The target is an acyl carrier protein from Micromonosporaceae, and the binder is a minibinder, a small helical protein of 94 residues. In carrier proteins of this family, the serine of the Asp-Ser-Val motif, here Ser44, carries the phosphopantetheine arm that holds the growing chain.

Target sequence: MTADAIPPTEDIQQWLTERVAHYLDRAIADIEPDVPLAEYGVDSVYVASVFGEAEERYGVRLEPATAWDHPTVEALSKHLHSLLVLPAAPAEVPVGRAPE
Starting binder sequence: SRRRRLRRRLEEIREEMARELEEEFGRAPERIRHVVKFFLDVVESIIRAGPERRRRGIEFAFMLLRGARKDFPSFPDFVEERYPEALEILRELQ

Co-folded model of the target and the binder:
Amino acid sequence: MTADAIPPTEDIQQWLTERVAHYLDRAIADIEPDVPLAEYGVDSVYVASVFGEAEERYGVRLEPATAWDHPTVEALSKHLHSLLVLPAAPAEVPVGRAPE
Amino acid sequence: SRRRRLRRRLEEIREEMARELEEEFGRAPERIRHVVKFFLDVVESIIRAGPERRRRGIEFAFMLLRGARKDFPSFPDFVEERYPEALEILRELQ
Repeated sequence: MTADAIPPTEDIQQWLTERVAHYLDRAIADIEPDVPLAEYGVDSVYVASVFGEAEERYGVRLEPATAWDHPTVEALSKHLHSLLVLPAAPAEVPVGRAPE
Repeated sequence: SRRRRLRRRLEEIREEMARELEEEFGRAPERIRHVVKFFLDVVESIIRAGPERRRRGIEFAFMLLRGARKDFPSFPDFVEERYPEALEILRELQ
């Protein structure tokens, strides 16, 4: 990617909306981006499925707390985008320094 | 404290449970494998979380087991049969 080709949040949101609609067997237009997924009757099994797919598609790890900290398609897509633009390296990264 | 002891015991059980779940369900359909992995990640999160996130994680862990029973009961049945102590610890931490 070359590392420069991070998908915009809107593309992530469209993908997530499509997956949620798929699991619920609903039209994509029925999934509002700012409505908590629990209100659609999304159960925890569907959450686990969407999370597994997102981890594989975007190469990230999603902490389970993500499900309740970011409970809408809009919030989750912003969170995924933030993981792609932020370094996922170990917390301590020696940047630009010679070894001490 | 009693909570710290329970969390440590749960951590020991999780290590063994993860290996057995991989052996039992590692070749299952992808949807089942995702649920099993997510359950194990939830248990790990519970072990390390503060009280609020722990409570929510415990609720979610039981919702995963209940939800899985509808379509693939062998997973929750396996956990209940082989790891009842883990479930009891989760109830006590709740």

All structures here are models, and every verdict on binding is likewise computed from a predicted interface, not measured at the bench.

The starting design laid two of its helices against the target. Binder helix 2 ran along the target helix that begins at Ser44: His34 hydrogen-bonded to target Glu56, Lys37 formed a salt bridge with Glu55, and Phe38 nestled against Ala48, Phe51 and Pro64. Glu30 lay near Glu56, and Asp41 near Glu55, each pair sharing a negative charge. Binder helix 3 covered the other side, with Phe60 against Ser44, Val47 and Trp68, Arg53 paired with Asp69, and the backbones of Met63 and Leu64 hydrogen-bonded to Ser44. This was the first working design; each candidate below changed the current one and replaced it only if it ranked better.

The first candidate carried p.Lys37Pro, in the middle of helix 2. It ranked worse, and the working design stayed as it was. Lys37 had held target Glu55 through a salt bridge; Pro37 kept no lasting contact, the binder shifted, and Phe60 lost its contact with Val47. Proline has no positive charge and fits poorly inside a helix, which probably explains the drop.

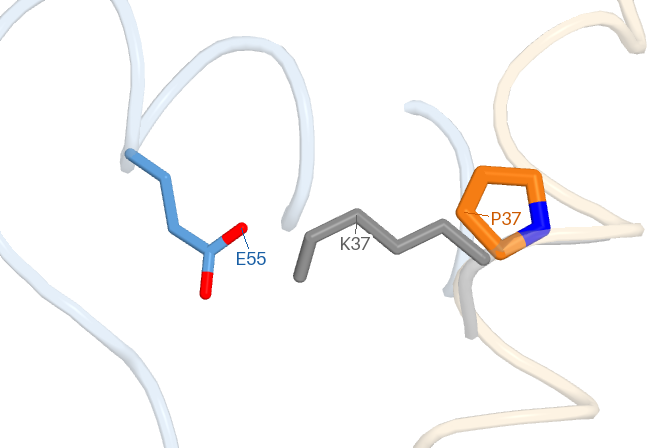
Close-up of p.Lys37Pro, with the old side chain in gray, the new one in orange and target Glu55 in blue. These views use one predicted model apiece and draw its polar contacts as dashes; a bond that most other predictions lack is treated as absent in the text.

The next candidate carried p.His34Phe, one helical turn before Lys37. It was expected to be a weaker binder, so His34 was kept. The histidine had rested on target Gly52 and hydrogen-bonded to Glu56. Phe34 touched both residues but could not make that hydrogen bond, a likely reason for the loss beside an acidic side chain.

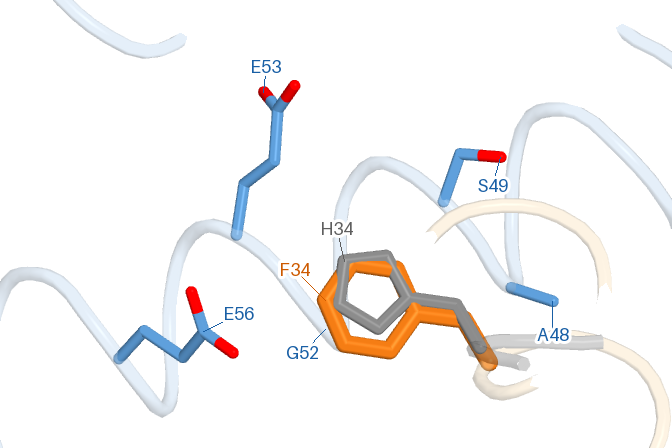
Close-up of p.His34Phe beside target Ala48, Ser49, Gly52, Glu53 and Glu56.

Four edits came together in the following candidate: p.Phe38Met, p.Arg53Pro, p.Phe60Val and p.Phe72His. The set was predicted to impair binding severely and was dropped. Before it, Phe38 and Phe60 filled greasy parts of the interface, Arg53 paired with target Asp69, and Phe72 lightly touched Val45. Afterwards the model could no longer place the binder with confidence, so the new contacts cannot be read. Lost aromatic bulk and a proline in helix 3 may both have contributed, but nothing separates the four.

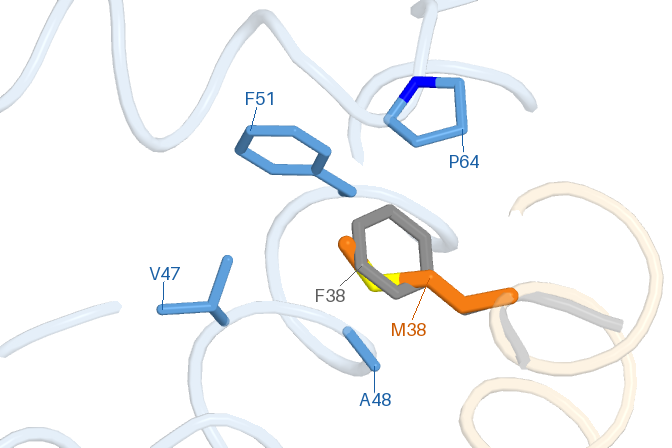
Close-up of p.Phe38Met beside target Val47, Ala48, Phe51 and Pro64.

Another candidate changed one residue near the start of the helix 2 contact surface: p.Glu30Arg. It was strongly favored by the calculation and became the working design. Glu30 had sat close to target Glu56, negative against negative. Arg30 formed a salt bridge with the same residue, so the likely reason is simple: a repulsion became an attraction.

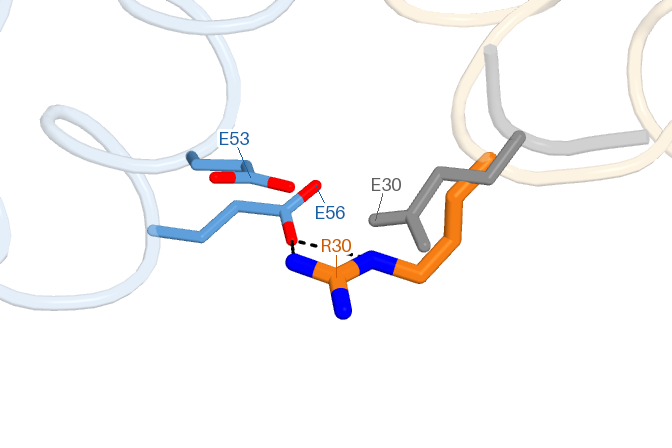
Close-up of p.Glu30Arg beside target Glu53 and Glu56.

With Arg30 in place, p.Phe38Tyr was tried at the center of helix 2. It ranked far worse, and Phe38 stayed. On paper the tyrosine did well: it still covered target Ala48, Phe51 and Pro64, added Val47, and hydrogen-bonded to the backbone of Pro64. His34 lost its packing on Glu56, but that seems a small change for so large a fall. The contacts do not explain this result.

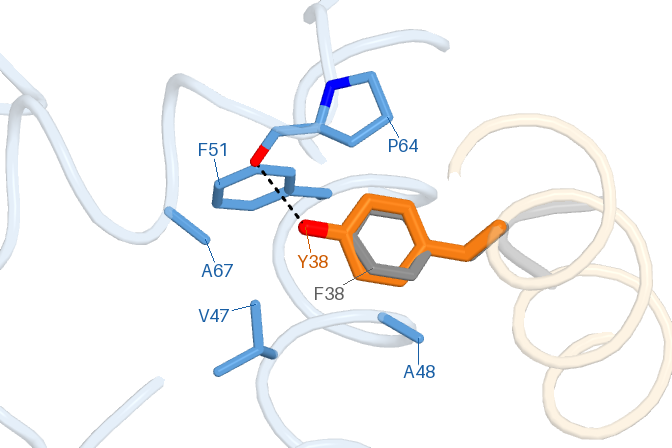
Close-up of p.Phe38Tyr beside target Val47, Ala48, Phe51, Pro64 and Ala67.

Helix 3 was next, with p.Leu64Ile, p.Gly67Asp and p.Lys70Arg in one candidate. This one was predicted to improve binding, and all three edits were carried forward. Ile64 made less contact with target Ser44 than Leu64 had, and lost its backbone hydrogen bond there. Asp67, where glycine had offered no side chain, hydrogen-bonded to both the side chain and the backbone of Ser44, though it sat near the like-charged Asp43. Arg70 formed a salt bridge with Asp43, which Lys70 had not reached. The new polar contacts plausibly outweighed the loss at position 64, but the edits were not tested apart.

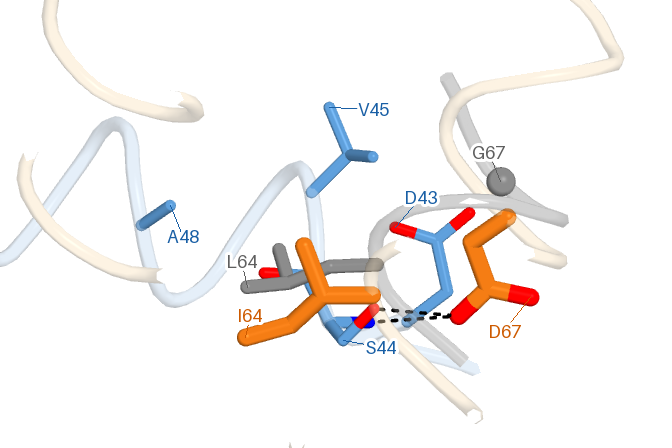
Close-up of p.Gly67Asp and p.Leu64Ile beside target Asp43, Ser44, Val45 and Ala48.

Both helices changed in the candidate that followed, through p.Phe38Leu, p.Asp41Arg, p.Gly57Ile and p.Met63Glu. It ranked better, and the whole set entered the working design. Leu38 touched only target Ala48, giving up Val47, Phe51 and Pro64. Asp41 had faced Glu55 with like charge; Arg41 formed a salt bridge with it and hydrogen-bonded to the backbone of Leu62, despite lying near target Arg61. Ile57 covered Trp68, which Gly57 had hardly reached, and Glu63 kept the backbone hydrogen bond to Ser44 that Met63 had made. The charge reversal at position 41 is a reasonable explanation, though the gain belongs to the group.

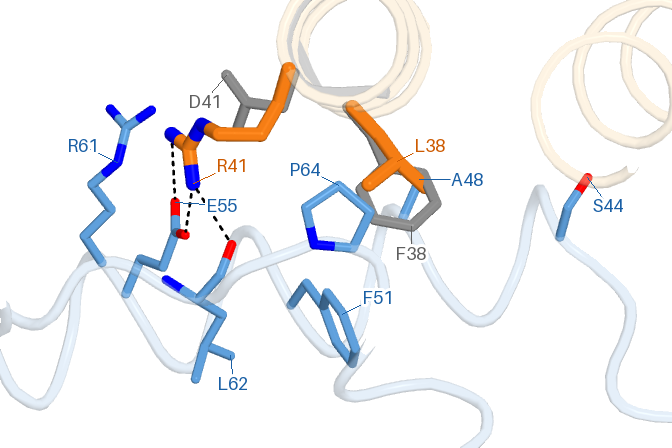
Close-up of p.Phe38Leu and p.Asp41Arg beside target Ser44, Ala48, Phe51, Glu55, Arg61, Leu62 and Pro64.

Phenylalanine returned to position 34 in a candidate with p.Arg31Glu, p.His34Phe and p.Ser45Ala, all in helix 2. The calculation saw practically no difference, so the working design was unchanged. Arg31 had only grazed target Val45, Tyr46 and Ser49, and Glu31 made no lasting contact. Phe34 again gave up the hydrogen bond to Glu56 but spread over Ala48, Ser49, Gly52, Glu53 and Glu56. Ala45 rested on Pro64 just as Ser45 had. The broader packing may have offset the lost hydrogen bond.

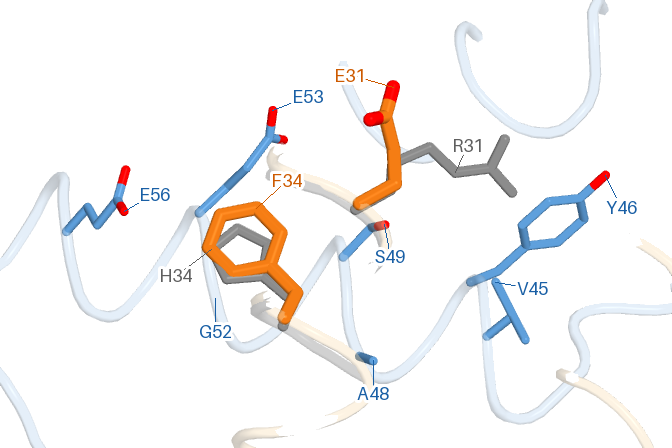
Close-up of p.His34Phe and p.Arg31Glu beside target Val45, Tyr46, Ala48, Ser49, Gly52, Glu53 and Glu56.

The next candidate combined p.Val35Ile, p.Arg41Tyr and p.Asp67Glu. It was predicted to diminish binding sharply and was set aside. Ile35 covered target Val45 and Ala48 as Val35 had, and Glu67 reproduced the contacts of Asp67. The clear change was at position 41, where Tyr41 still lay on Arg61 and Pro64 but lost the salt bridge to Glu55 and the hydrogen bond to the backbone of Leu62. Losing that positive charge is the likeliest cause, though the edits were never separated.

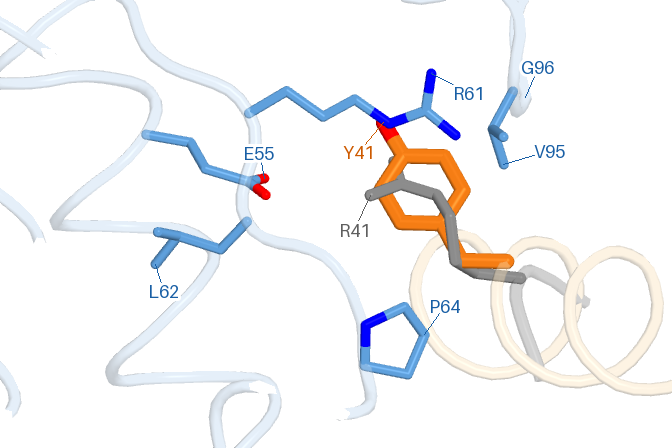
Close-up of p.Arg41Tyr beside target Glu55, Arg61, Leu62, Pro64, Val95 and Gly96.

Then came p.Arg3Leu, p.Ser45Ala, p.Arg53Glu and p.Asp71Gln together. The candidate ranked level with the working design, which was retained. Position 3 touched nothing before or after, and Ala45 kept its contact with target Pro64. Arg53 had paired with Asp69, whereas Glu53 had no steady partner; Gln71 brushed Asp43 and Val45. The salt bridge to Asp69 may therefore matter little, unless another edit made up for its loss.

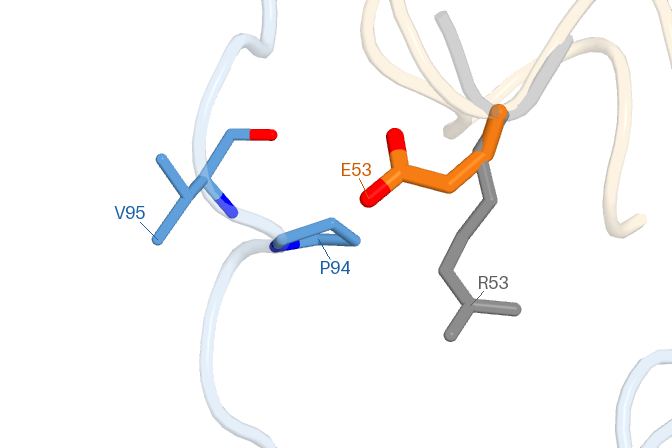
Close-up of p.Arg53Glu near target Pro94 and Val95, with the old binder laid onto the new pose.

A further candidate held p.Arg31Lys, p.Leu38Lys and p.Asp67Ala. It was heavily disfavored by the calculation, and none of its edits was kept. Lys38 touched target Ala48 and Phe51, but it put a charge where Leu38 had been greasy. Ala67 lay against Asp43 and Val45 yet could not make the hydrogen bonds to Ser44, and Lys31 moved onto Tyr23. Arg30 also lost its salt bridge with target Glu53. The buried charge and the missing hydrogen bonds are both plausible causes.

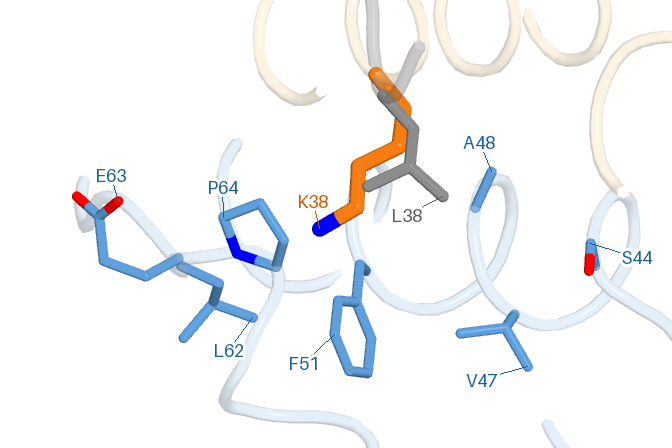
Close-up of p.Leu38Lys beside target Ser44, Val47, Ala48, Phe51, Leu62, Glu63 and Pro64.

Aromatic positions featured again in p.Lys37Arg, p.Phe60Arg and p.Phe72Asn. This candidate was expected to be a much weaker binder, and the working design held. Arg37 kept the salt bridge to target Glu55. Phe60 had covered Pro64, Ala67 and Trp68, while Arg60 kept only Trp68, and Asn72 lost the contact Phe72 made with Val45. Swapping greasy rings for polar side chains probably hurt, but the share of each is unknown.

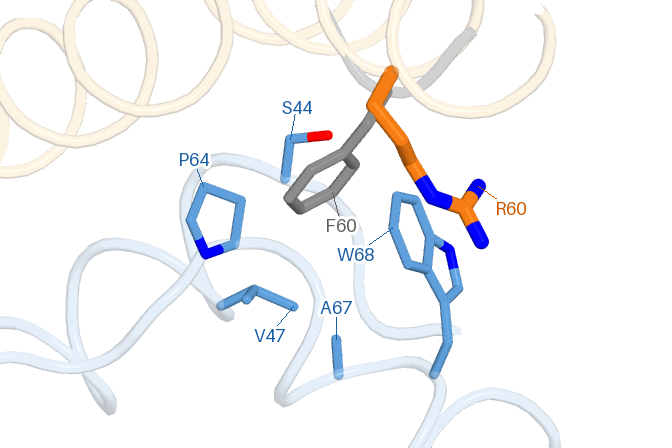
Close-up of p.Phe60Arg beside target Ser44, Val47, Pro64, Ala67 and Trp68.

Next, p.Arg30Lys, p.Glu63Ala and p.Ala68Lys were made at once. The candidate ranked far worse and was not carried forward. Arg30 had bridged target Glu53 and Glu56, Glu63 had offered its backbone to Ser44, and Ala68 had lightly met Val45. The new binder was not placed with confidence, so its contacts give no reason. The lysine at position 30 kept the positive charge, so charge alone does not account for the fall.

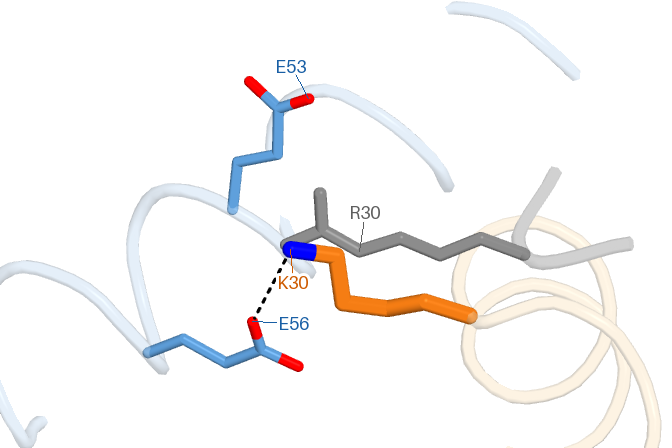
Close-up of p.Arg30Lys beside target Glu53 and Glu56.

Position 68 was then edited alone, as p.Ala68Gly. The predicted binding hardly moved, and Ala68 remained. Both residues only skimmed target Val45, so removing one small methyl group probably cost little contact.

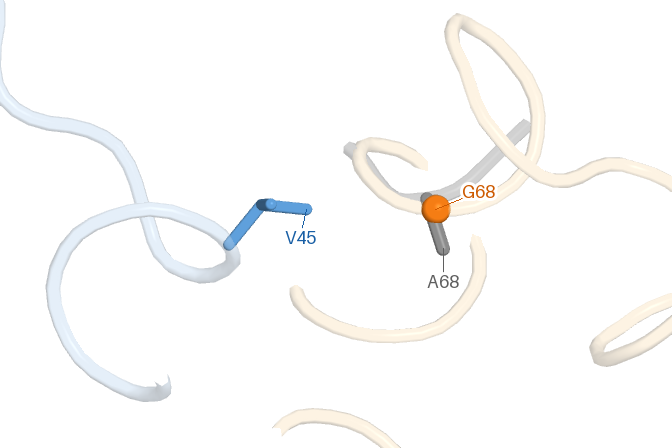
Close-up of p.Ala68Gly beside target Val45.

One more candidate brought p.Leu38Tyr, p.Ile57Gly and p.Asp67Glu. Binding was predicted to be much impaired, and the working design stood. Tyr38 gained many neighbors, among them target Phe51, Glu55 and Leu62, while Gly57 gave up most of the cover on Trp68. Glu67 still hydrogen-bonded to the backbone of Ser44, but not to its side chain, and Arg30 lost its salt bridge with Glu56. The lost greasy cover at position 57 may have contributed; the extra contacts of Tyr38 plainly did not rescue the set.

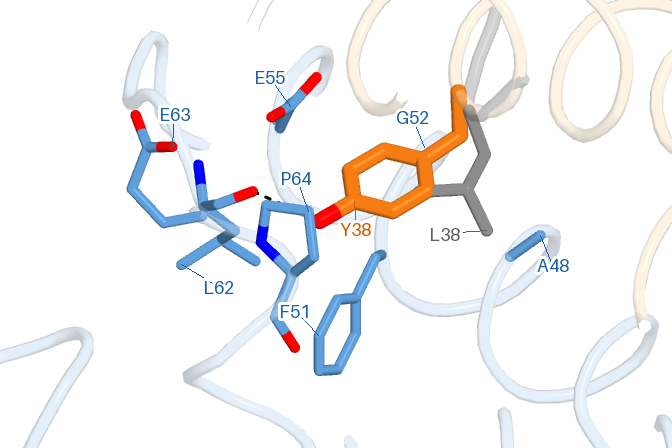
Close-up of p.Leu38Tyr beside target Ala48, Phe51, Gly52, Glu55, Leu62, Glu63 and Pro64, with the old binder laid onto the new pose.

The last candidate joined p.Glu44Arg, p.Arg53Ala, p.Ile64Ala and p.Arg70Glu. It was predicted to weaken binding greatly, and the working design was left unchanged. Glu44 had paired with target Arg61, Arg53 with Asp69, and Arg70 with Asp43; all three salt bridges vanished. Ala64 grazed Ser44 as Ile64 had. Placing Arg44 near Arg61 and Glu70 near Asp43 set like charges against each other, a probable cause.

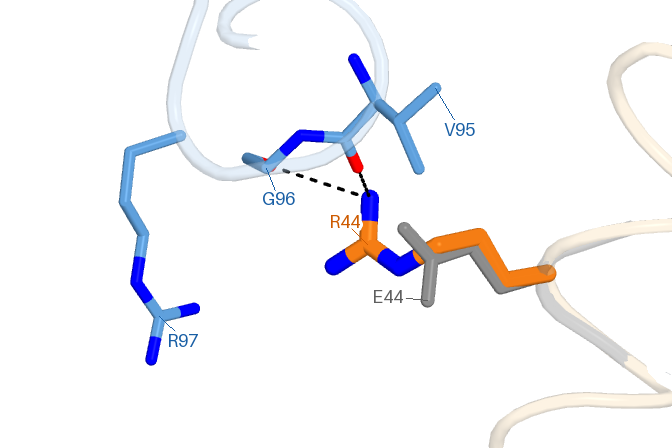
Close-up of p.Glu44Arg near target Val95, Gly96 and Arg97, with the old binder laid onto the new pose.

The best design was therefore the one carrying p.Glu30Arg, then p.Leu64Ile, p.Gly67Asp and p.Lys70Arg, then p.Phe38Leu, p.Asp41Arg, p.Gly57Ile and p.Met63Glu. It ranked far better than the start.

Final binder sequence: SRRRRLRRRLEEIREEMARELEEEFGRAPRRIRHVVKLFLRVVESIIRAGPERRRRIIEFAFEILRDARRDFPSFPDFVEERYPEALEILRELQ

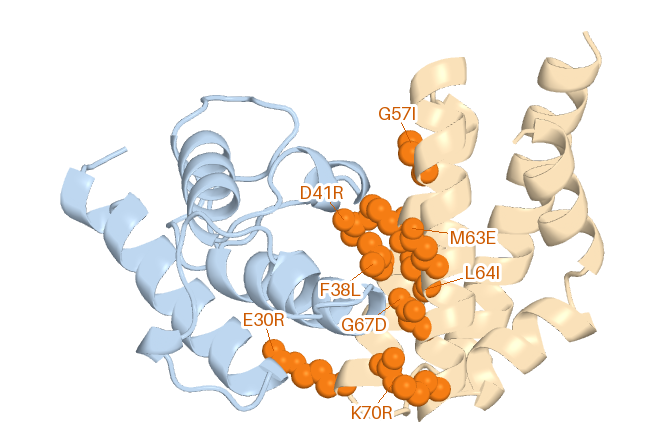
The whole final complex, with the target in pale blue, the binder in pale orange and the side chains that differ from the start as orange spheres.

Taken together, the predictions favored a binder that answers this target's charges. Its acidic helix face, Glu53, Glu55 and Glu56, called for positive side chains: arginine at binder position 30, the clearest single gain, lysine at 37, and arginine at 41, which was supported only within groups. Asp43 suited Arg70, and target Arg61 suited Glu44, again on grouped evidence. Near Ser44, Asp67 offered hydrogen bonds, and glutamate or alanine there appeared only in losing sets. The greasy patch around Ala48, Pro64 and Trp68 favored leucine at 38, isoleucine at 57 and phenylalanine at 60. Tyrosine at 38 lost alone and in company, despite its added contacts, so more contact is not always better. Positions 45 and 68 tolerated small residues, and His34 and Arg53 seemed less critical in the later design. What the predictions advise against is proline within helix 2, negative charge facing the glutamates, and charged side chains in the greasy patch.